# Reshaping a nanobody against a heavy-metal-associated domain

The starting design is a 126-residue nanobody, a single antibody domain with the binding loops CDR1, CDR2 and CDR3. At the outset, it has no reliably predicted position on its target, a heavy-metal-associated domain-containing protein from Eubacteriales.

Target sequence: MNQVHYNVSGLINNPVKTQVKNVLEEIDGVQKVNIDLGRSTVEVHYNDPADDCSIRNAIEHVGCKVND

Starting nanobody: QVQLVESGGGLVQAGGSLRLSCAASGRTFSHSVMGWFRQAQGKEREFVATISRRGSSTYYTNSVKGRFTISRDDATNTVYLQMNSLKPEDTAIYYCAAMDFLLRNGYDRESRYYYWGQGTQVTVSS

All structures and binding effects described here come from computation, and none has been measured in the laboratory. Residues are numbered sequentially along each chain, without an antibody numbering scheme. Each round makes replacements in the nanobody and compares the result with the template, the best design up to that point.

## Round 1: glycine in place of Arg53, arginine in place of Tyr114

Predicted affinity is essentially unchanged. CDR2 gives up a long, positive side chain and CDR3 gains one, but neither design settles on the target, so there are no contacts to compare. The starting design remains the template.

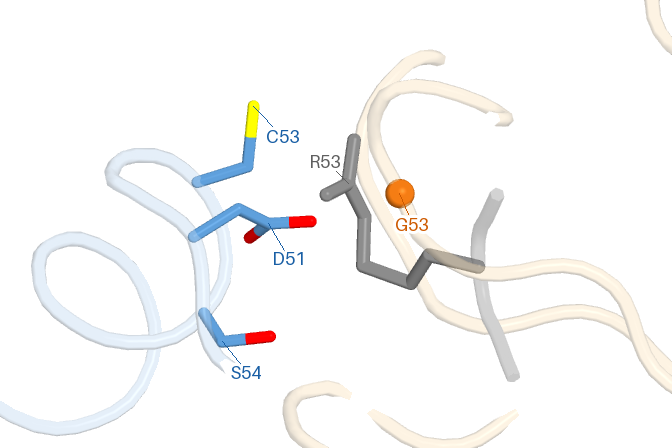
Glycine in place of Arg53 near target Asp51, Cys53 and Ser54, with the old side chain gray, the new residue orange and the target blue. In every panel, a dashed line is a polar contact in that particular model; the text counts only contacts that most of the models share.

## Round 2: serine in place of His31

This CDR1 replacement comes out level in the prediction. The template offers no dependable contacts, whereas the backbone of Ser31 hydrogen-bonds to target Asn57. That bond needs no particular side chain and brings no overall gain, so His31 stays.

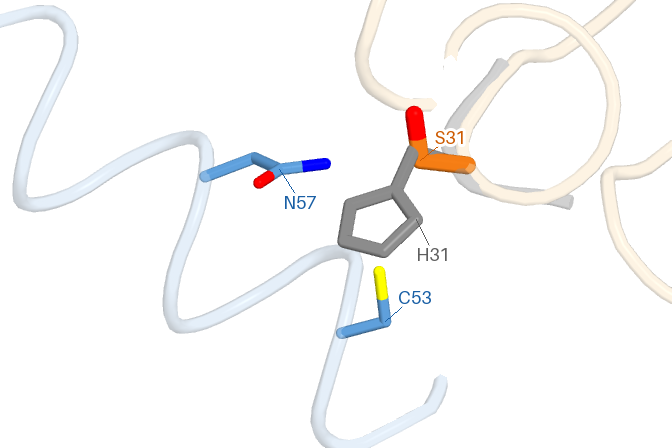
Serine in place of His31, with target Cys53 and Asn57.

## Round 3: histidine in place of Ser57

The variant is expected to bind about as well as the template. The new CDR2 histidine hydrogen-bonds to target Asp48 and rests against Asp48 and Pro49, where the serine had no defined placement. Plausible contacts alone do not ensure an improvement, and the template stands.

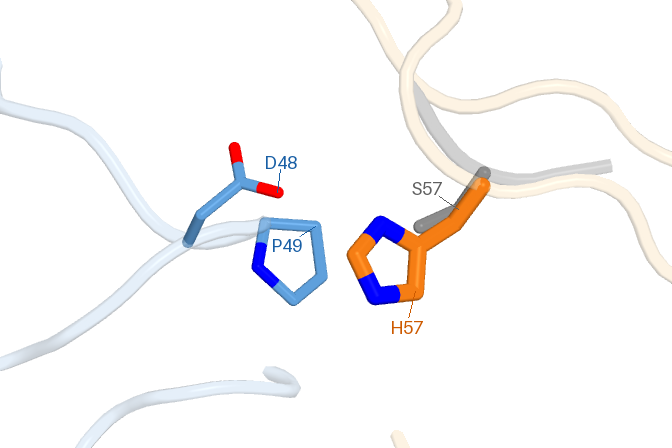
Histidine in place of Ser57, with target Asp48 and Pro49.

## Round 4: lysine in place of Asp100, tyrosine in place of Arg104

The pair comes out behind in the prediction and is dropped. It reverses a charge in CDR3 and exchanges another for an aromatic ring. With no reliable pose before or after, contacts cannot explain the loss or assign it to either replacement.

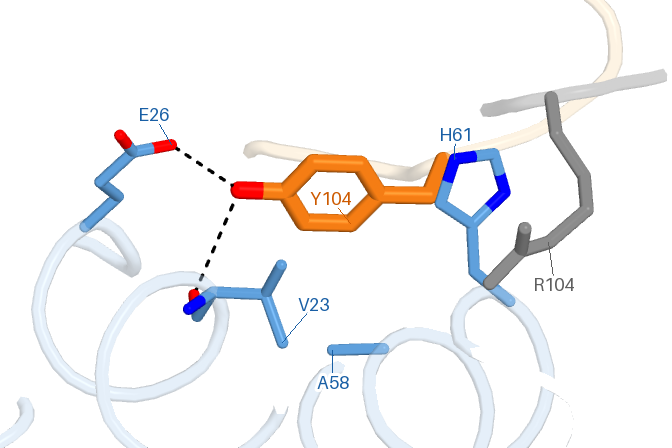
Tyrosine in place of Arg104, with the old binder overlaid on the new pose beside target Val23, Glu26, Ala58 and His61.

## Round 5: alanine in place of Ser57, tyrosine in place of Asp100

Together these replacements are expected to enhance affinity, and both enter the template. The previously unsettled nanobody now has a defined position. In CDR2, Ala57 lies against target Pro49, a natural nonpolar partner for a methyl group. In CDR3, Tyr100 leans on target His61 and hydrogen-bonds through its backbone to target Asn57.

Removing the aspartate may also ease repulsion from this acidic target, although the two replacements' contributions cannot be separated.

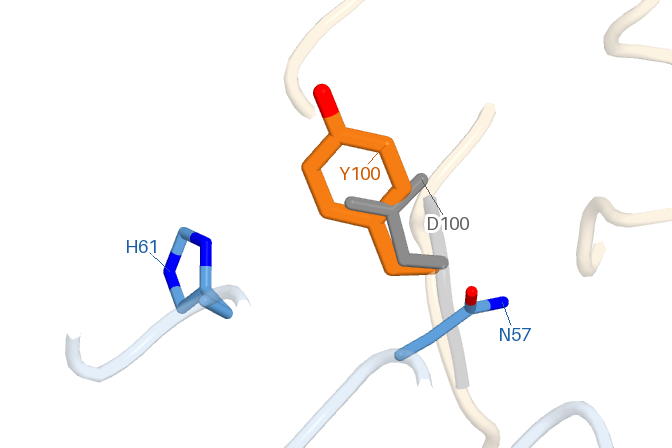
Tyrosine in place of Asp100, with target Asn57 and His61.

## Round 6: alanine in place of Val33

The smaller residue makes a better predicted binder, and Ala33 joins the template. Neither side chain at this CDR1 position touches the target consistently, and the nanobody's Phe101 even loses its contact with target Asn57. The contacts do not account for the gain, which may come indirectly from how the loops fit together.

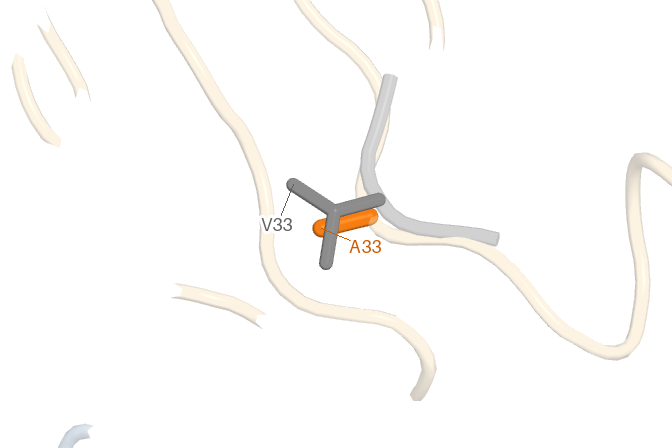
Alanine in place of Val33, with no target residue close enough to be drawn.

## Round 7: tryptophan in place of Arg53, tyrosine in place of Phe101

Predicted affinity is lower, and the template is kept. In CDR2, Arg53 forms a salt bridge with target Asp51 and lies against target Cys53. The uncharged tryptophan only grazes them, and the nanobody's Ser56 loses its hydrogen bond to target Asp48.

In CDR3, Phe101 nestles against target Val23, Ile27, Ser54 and Ala58. Tyrosine preserves these contacts and adds packing and a hydrogen bond with target Glu26. The disruption in CDR2 seems the likelier cause of the loss, but neither replacement is tested alone.

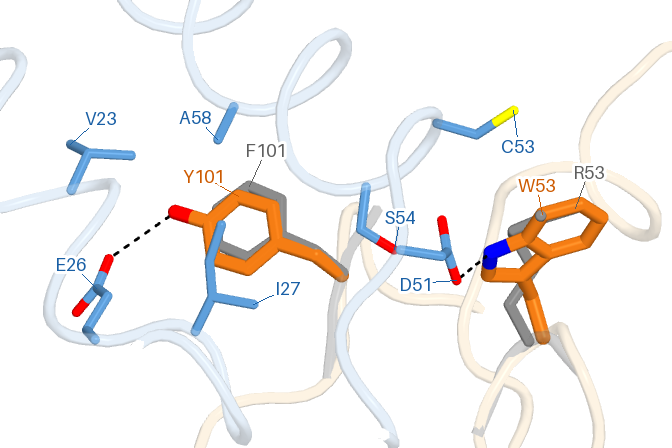
Tyrosine in place of Phe101 and tryptophan in place of Arg53, with target residues including Val23, Glu26, Ile27, Asp51 and Cys53.

## Round 8: arginine in place of Ser52, isoleucine in place of Leu102

This design falls far behind in the prediction and is set aside. In the template, Ser52 of CDR2 just brushes target Pro49, while Leu102 of CDR3 packs against target Asp28 and Pro49 and makes a backbone-to-backbone hydrogen bond with Asp28.

The variant has no dependable pose. Arginine may be too bulky here, or isoleucine, which branches next to the backbone, may disturb that hydrogen bond.

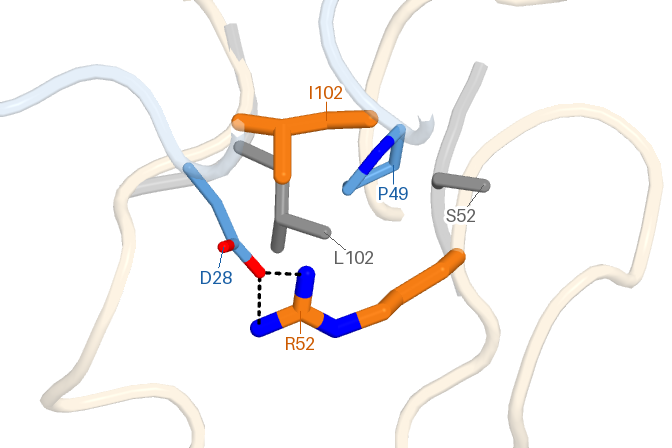
Isoleucine in place of Leu102 and arginine in place of Ser52, with target Asp28 and Pro49.

## Round 9: serine in place of Arg53

The serine variant is expected to be a weaker binder. It hydrogen-bonds to target Asp51 but gives up arginine's salt bridge and its packing against target Cys53. The bond from the nanobody's Ser56 to target Asp48 also disappears. A short, neutral side chain apparently does only part of the job, and Arg53 is retained.

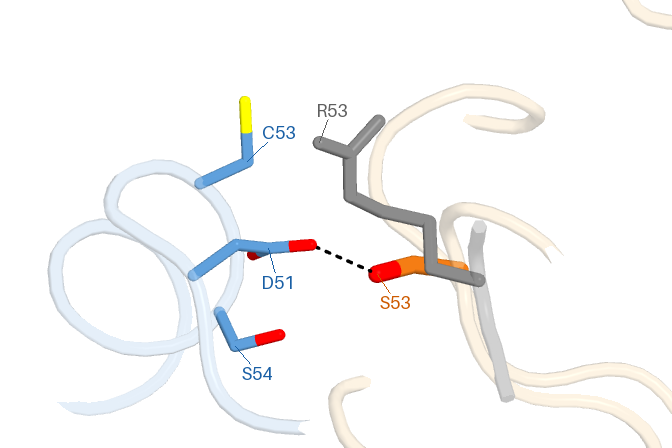
Serine in place of Arg53, with target Asp51, Cys53 and Ser54.

## Round 10: lysine in place of Arg53

Predicted affinity is much lower, so the template holds. Although lysine keeps the positive charge, the arrangement against target Asp51 and Cys53 gives way to an uncertain pose. Arginine's flat guanidinium group offers more hydrogen-bond donors and a broader packing surface, which may matter more than charge alone. The contacts do not reveal why lysine fares worse than serine.

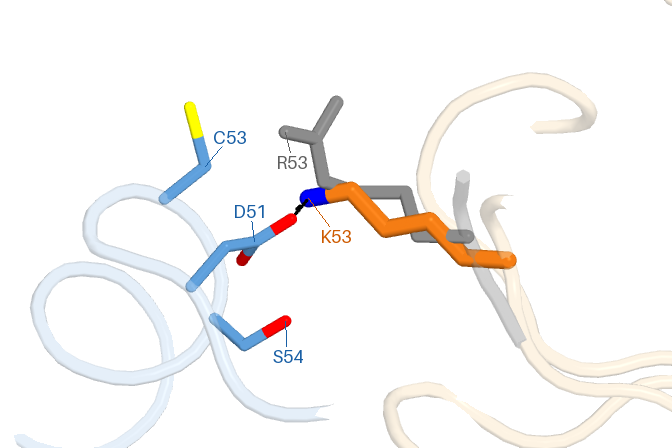
Lysine in place of Arg53, with target Asp51, Cys53 and Ser54.

## Round 11: valine in place of Ser52, tyrosine in place of Arg104

The result is a far poorer predicted binder and is discarded. The template's Arg104 hydrogen-bonds to the backbone of target Glu25, Ile27 and Val30, pairs its own backbone with that of Glu26, and packs against Asp28. The variant cannot be placed reliably.

Arginine suits the exposed carbonyl oxygens where a helix runs into a loop, and tyrosine's single hydroxyl is unlikely to replace that network. Valine could also contribute by crowding Ser52's position near target Pro49.

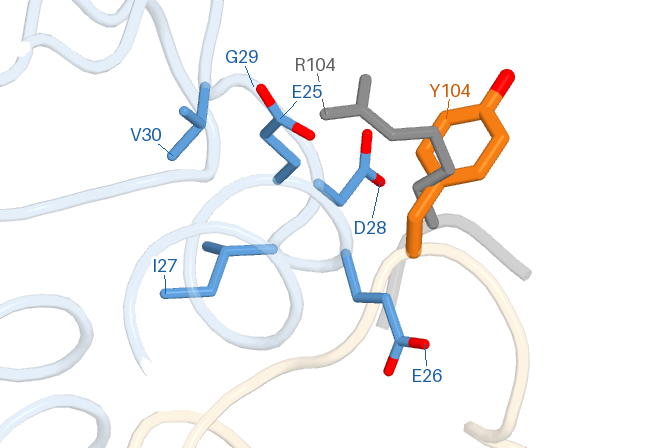
Tyrosine in place of Arg104, with the target stretch from Glu25 to Val30.

## Round 12: methionine in place of Phe101

This replacement is expected to reduce affinity, and Phe101 stays. Methionine still touches target Ile27, Ser54 and Ala58 but no longer reaches Val23. A rigid, broad ring probably fills this largely nonpolar patch between helices better than a slender, flexible chain.

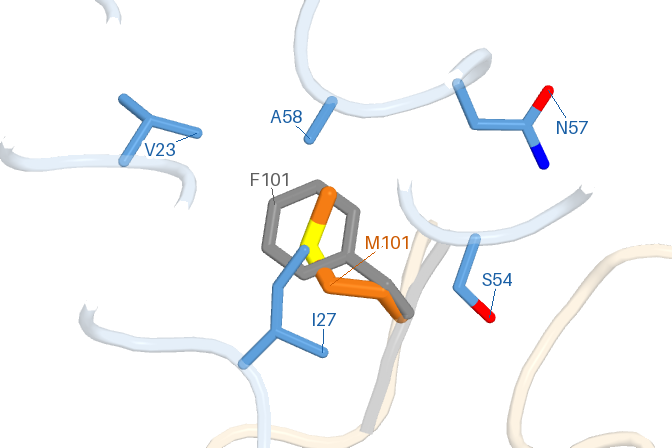
Methionine in place of Phe101, with target Val23, Ile27, Ser54, Asn57 and Ala58.

## Round 13: leucine in place of Phe101, phenylalanine in place of Tyr114

These CDR3 replacements come out far behind in the prediction, and neither is kept. Phe101's packing against target Val23, Ile27, Ser54 and Ala58 is lost along with any clear pose. Tyr114 has no persistent target contact, so suspicion falls on the shorter, nonaromatic leucine, in keeping with the methionine result. An indirect effect at position 114 remains possible.

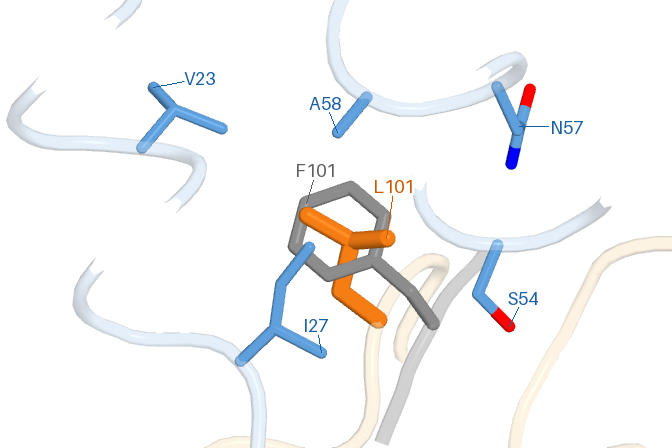
Leucine in place of Phe101, with target Val23, Ile27, Ser54, Asn57 and Ala58.

## Round 14: lysine in place of Tyr100, lysine in place of Arg112

Predicted affinity is higher, and both CDR3 lysines pass into the template. Lys100 keeps the backbone hydrogen bond to target Asn57 but lacks tyrosine's packing against target His61. Arg112's salt bridge with target Glu26 goes, and Lys112 finds no lasting partner. Meanwhile, the nanobody's Phe101 regains contact with target Asn57.

The contacts explain little of this gain. A better-seated Phe101 or the added positive charge near an acidic target may help, but neither lysine can be credited alone.

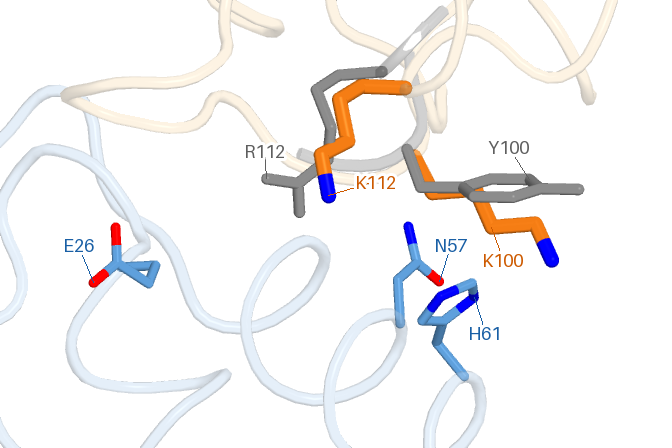
Lysines in place of Tyr100 and Arg112, with target Glu26, Asn57 and His61.

## Round 15: tyrosine in place of Arg53, serine in place of Lys100

The variant is expected to be a much weaker binder, leaving the template unchanged. The template's Arg53 engages target Asp51 and Cys53, and its Lys100 backbone bonds to target Asn57, whereas the variant has no settled position. Serine could in principle keep a backbone bond, but tyrosine cannot form a salt bridge. That points toward position 53, although losing Lys100's charge may also count.

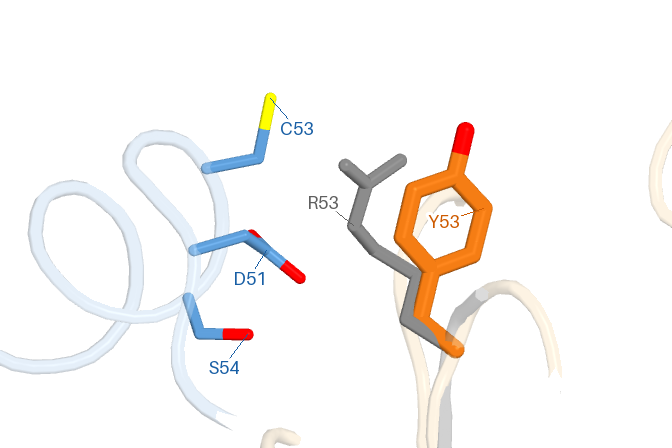
Tyrosine in place of Arg53, with target Asp51, Cys53 and Ser54.

## Round 16: lysine in place of Arg53, tyrosine in place of Arg54

Predicted affinity drops sharply, and the pair is rejected. In the template, Arg53 forms a salt bridge with target Asp51, and its CDR2 neighbor Arg54 bridges to both Asp48 and Asp51. No trustworthy pose survives their replacement. Lysine at position 53 was already very costly on its own, so the tyrosine's share is unknown.

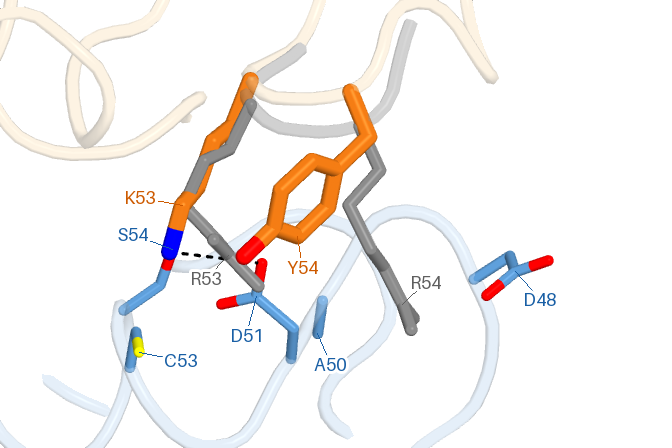
Lysine in place of Arg53 and tyrosine in place of Arg54, with target residues including Asp48, Asp51 and Cys53.

## The final design and what this target wants

The best design is the template from round 14, with alanine in place of Val33 and Ser57, and lysine in place of Asp100 and Arg112. It comes out far ahead of the start in the prediction, though its modelled interface is only moderately certain.

Final nanobody: QVQLVESGGGLVQAGGSLRLSCAASGRTFSHSAMGWFRQAQGKEREFVATISRRGSATYYTNSVKGRFTISRDDATNTVYLQMNSLKPEDTAIYYCAAMKFLLRNGYDRESKYYYWGQGTQVTVSS

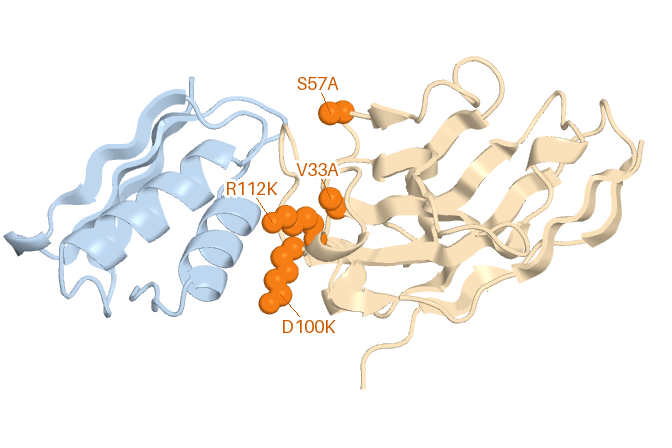
The whole final complex, with the target pale blue, the nanobody pale orange and the side chains that differ from the start as orange spheres.

The predictions favor a binder that combines aromatic packing with well-placed arginines. In CDR3, they favor phenylalanine at position 101, covering target Val23, Ile27, Ser54, Asn57, Ala58 and His61. Beside it, Leu102 fits against target Asp28 and Pro49, Leu103 rests on target Glu26, and Arg104 grips the target backbone between Glu25 and Val30.

In CDR2, they favor arginine specifically at position 53, facing target Asp51 and Cys53, with Arg54 and Ser56 engaging target Asp48 and Tyr59 bonding to target Asp28. The nanobody's His31 and Lys100 add backbone bonds to target Asn57. Small side chains at positions 33 and 57 and lysines at 100 and 112 complete the favored design, although only Ala33 shows its benefit in isolation.

The clearest choices to avoid are lysine or serine at position 53 and methionine at 101. Aromatic residues at 53, 54 or 104, larger side chains at 52, leucine at 101 and isoleucine at 102 also appear in poorer predicted binders, but only alongside other replacements. On this target, the predictions suggest that preserving charge or hydrophobicity is not enough when the side chain's shape changes.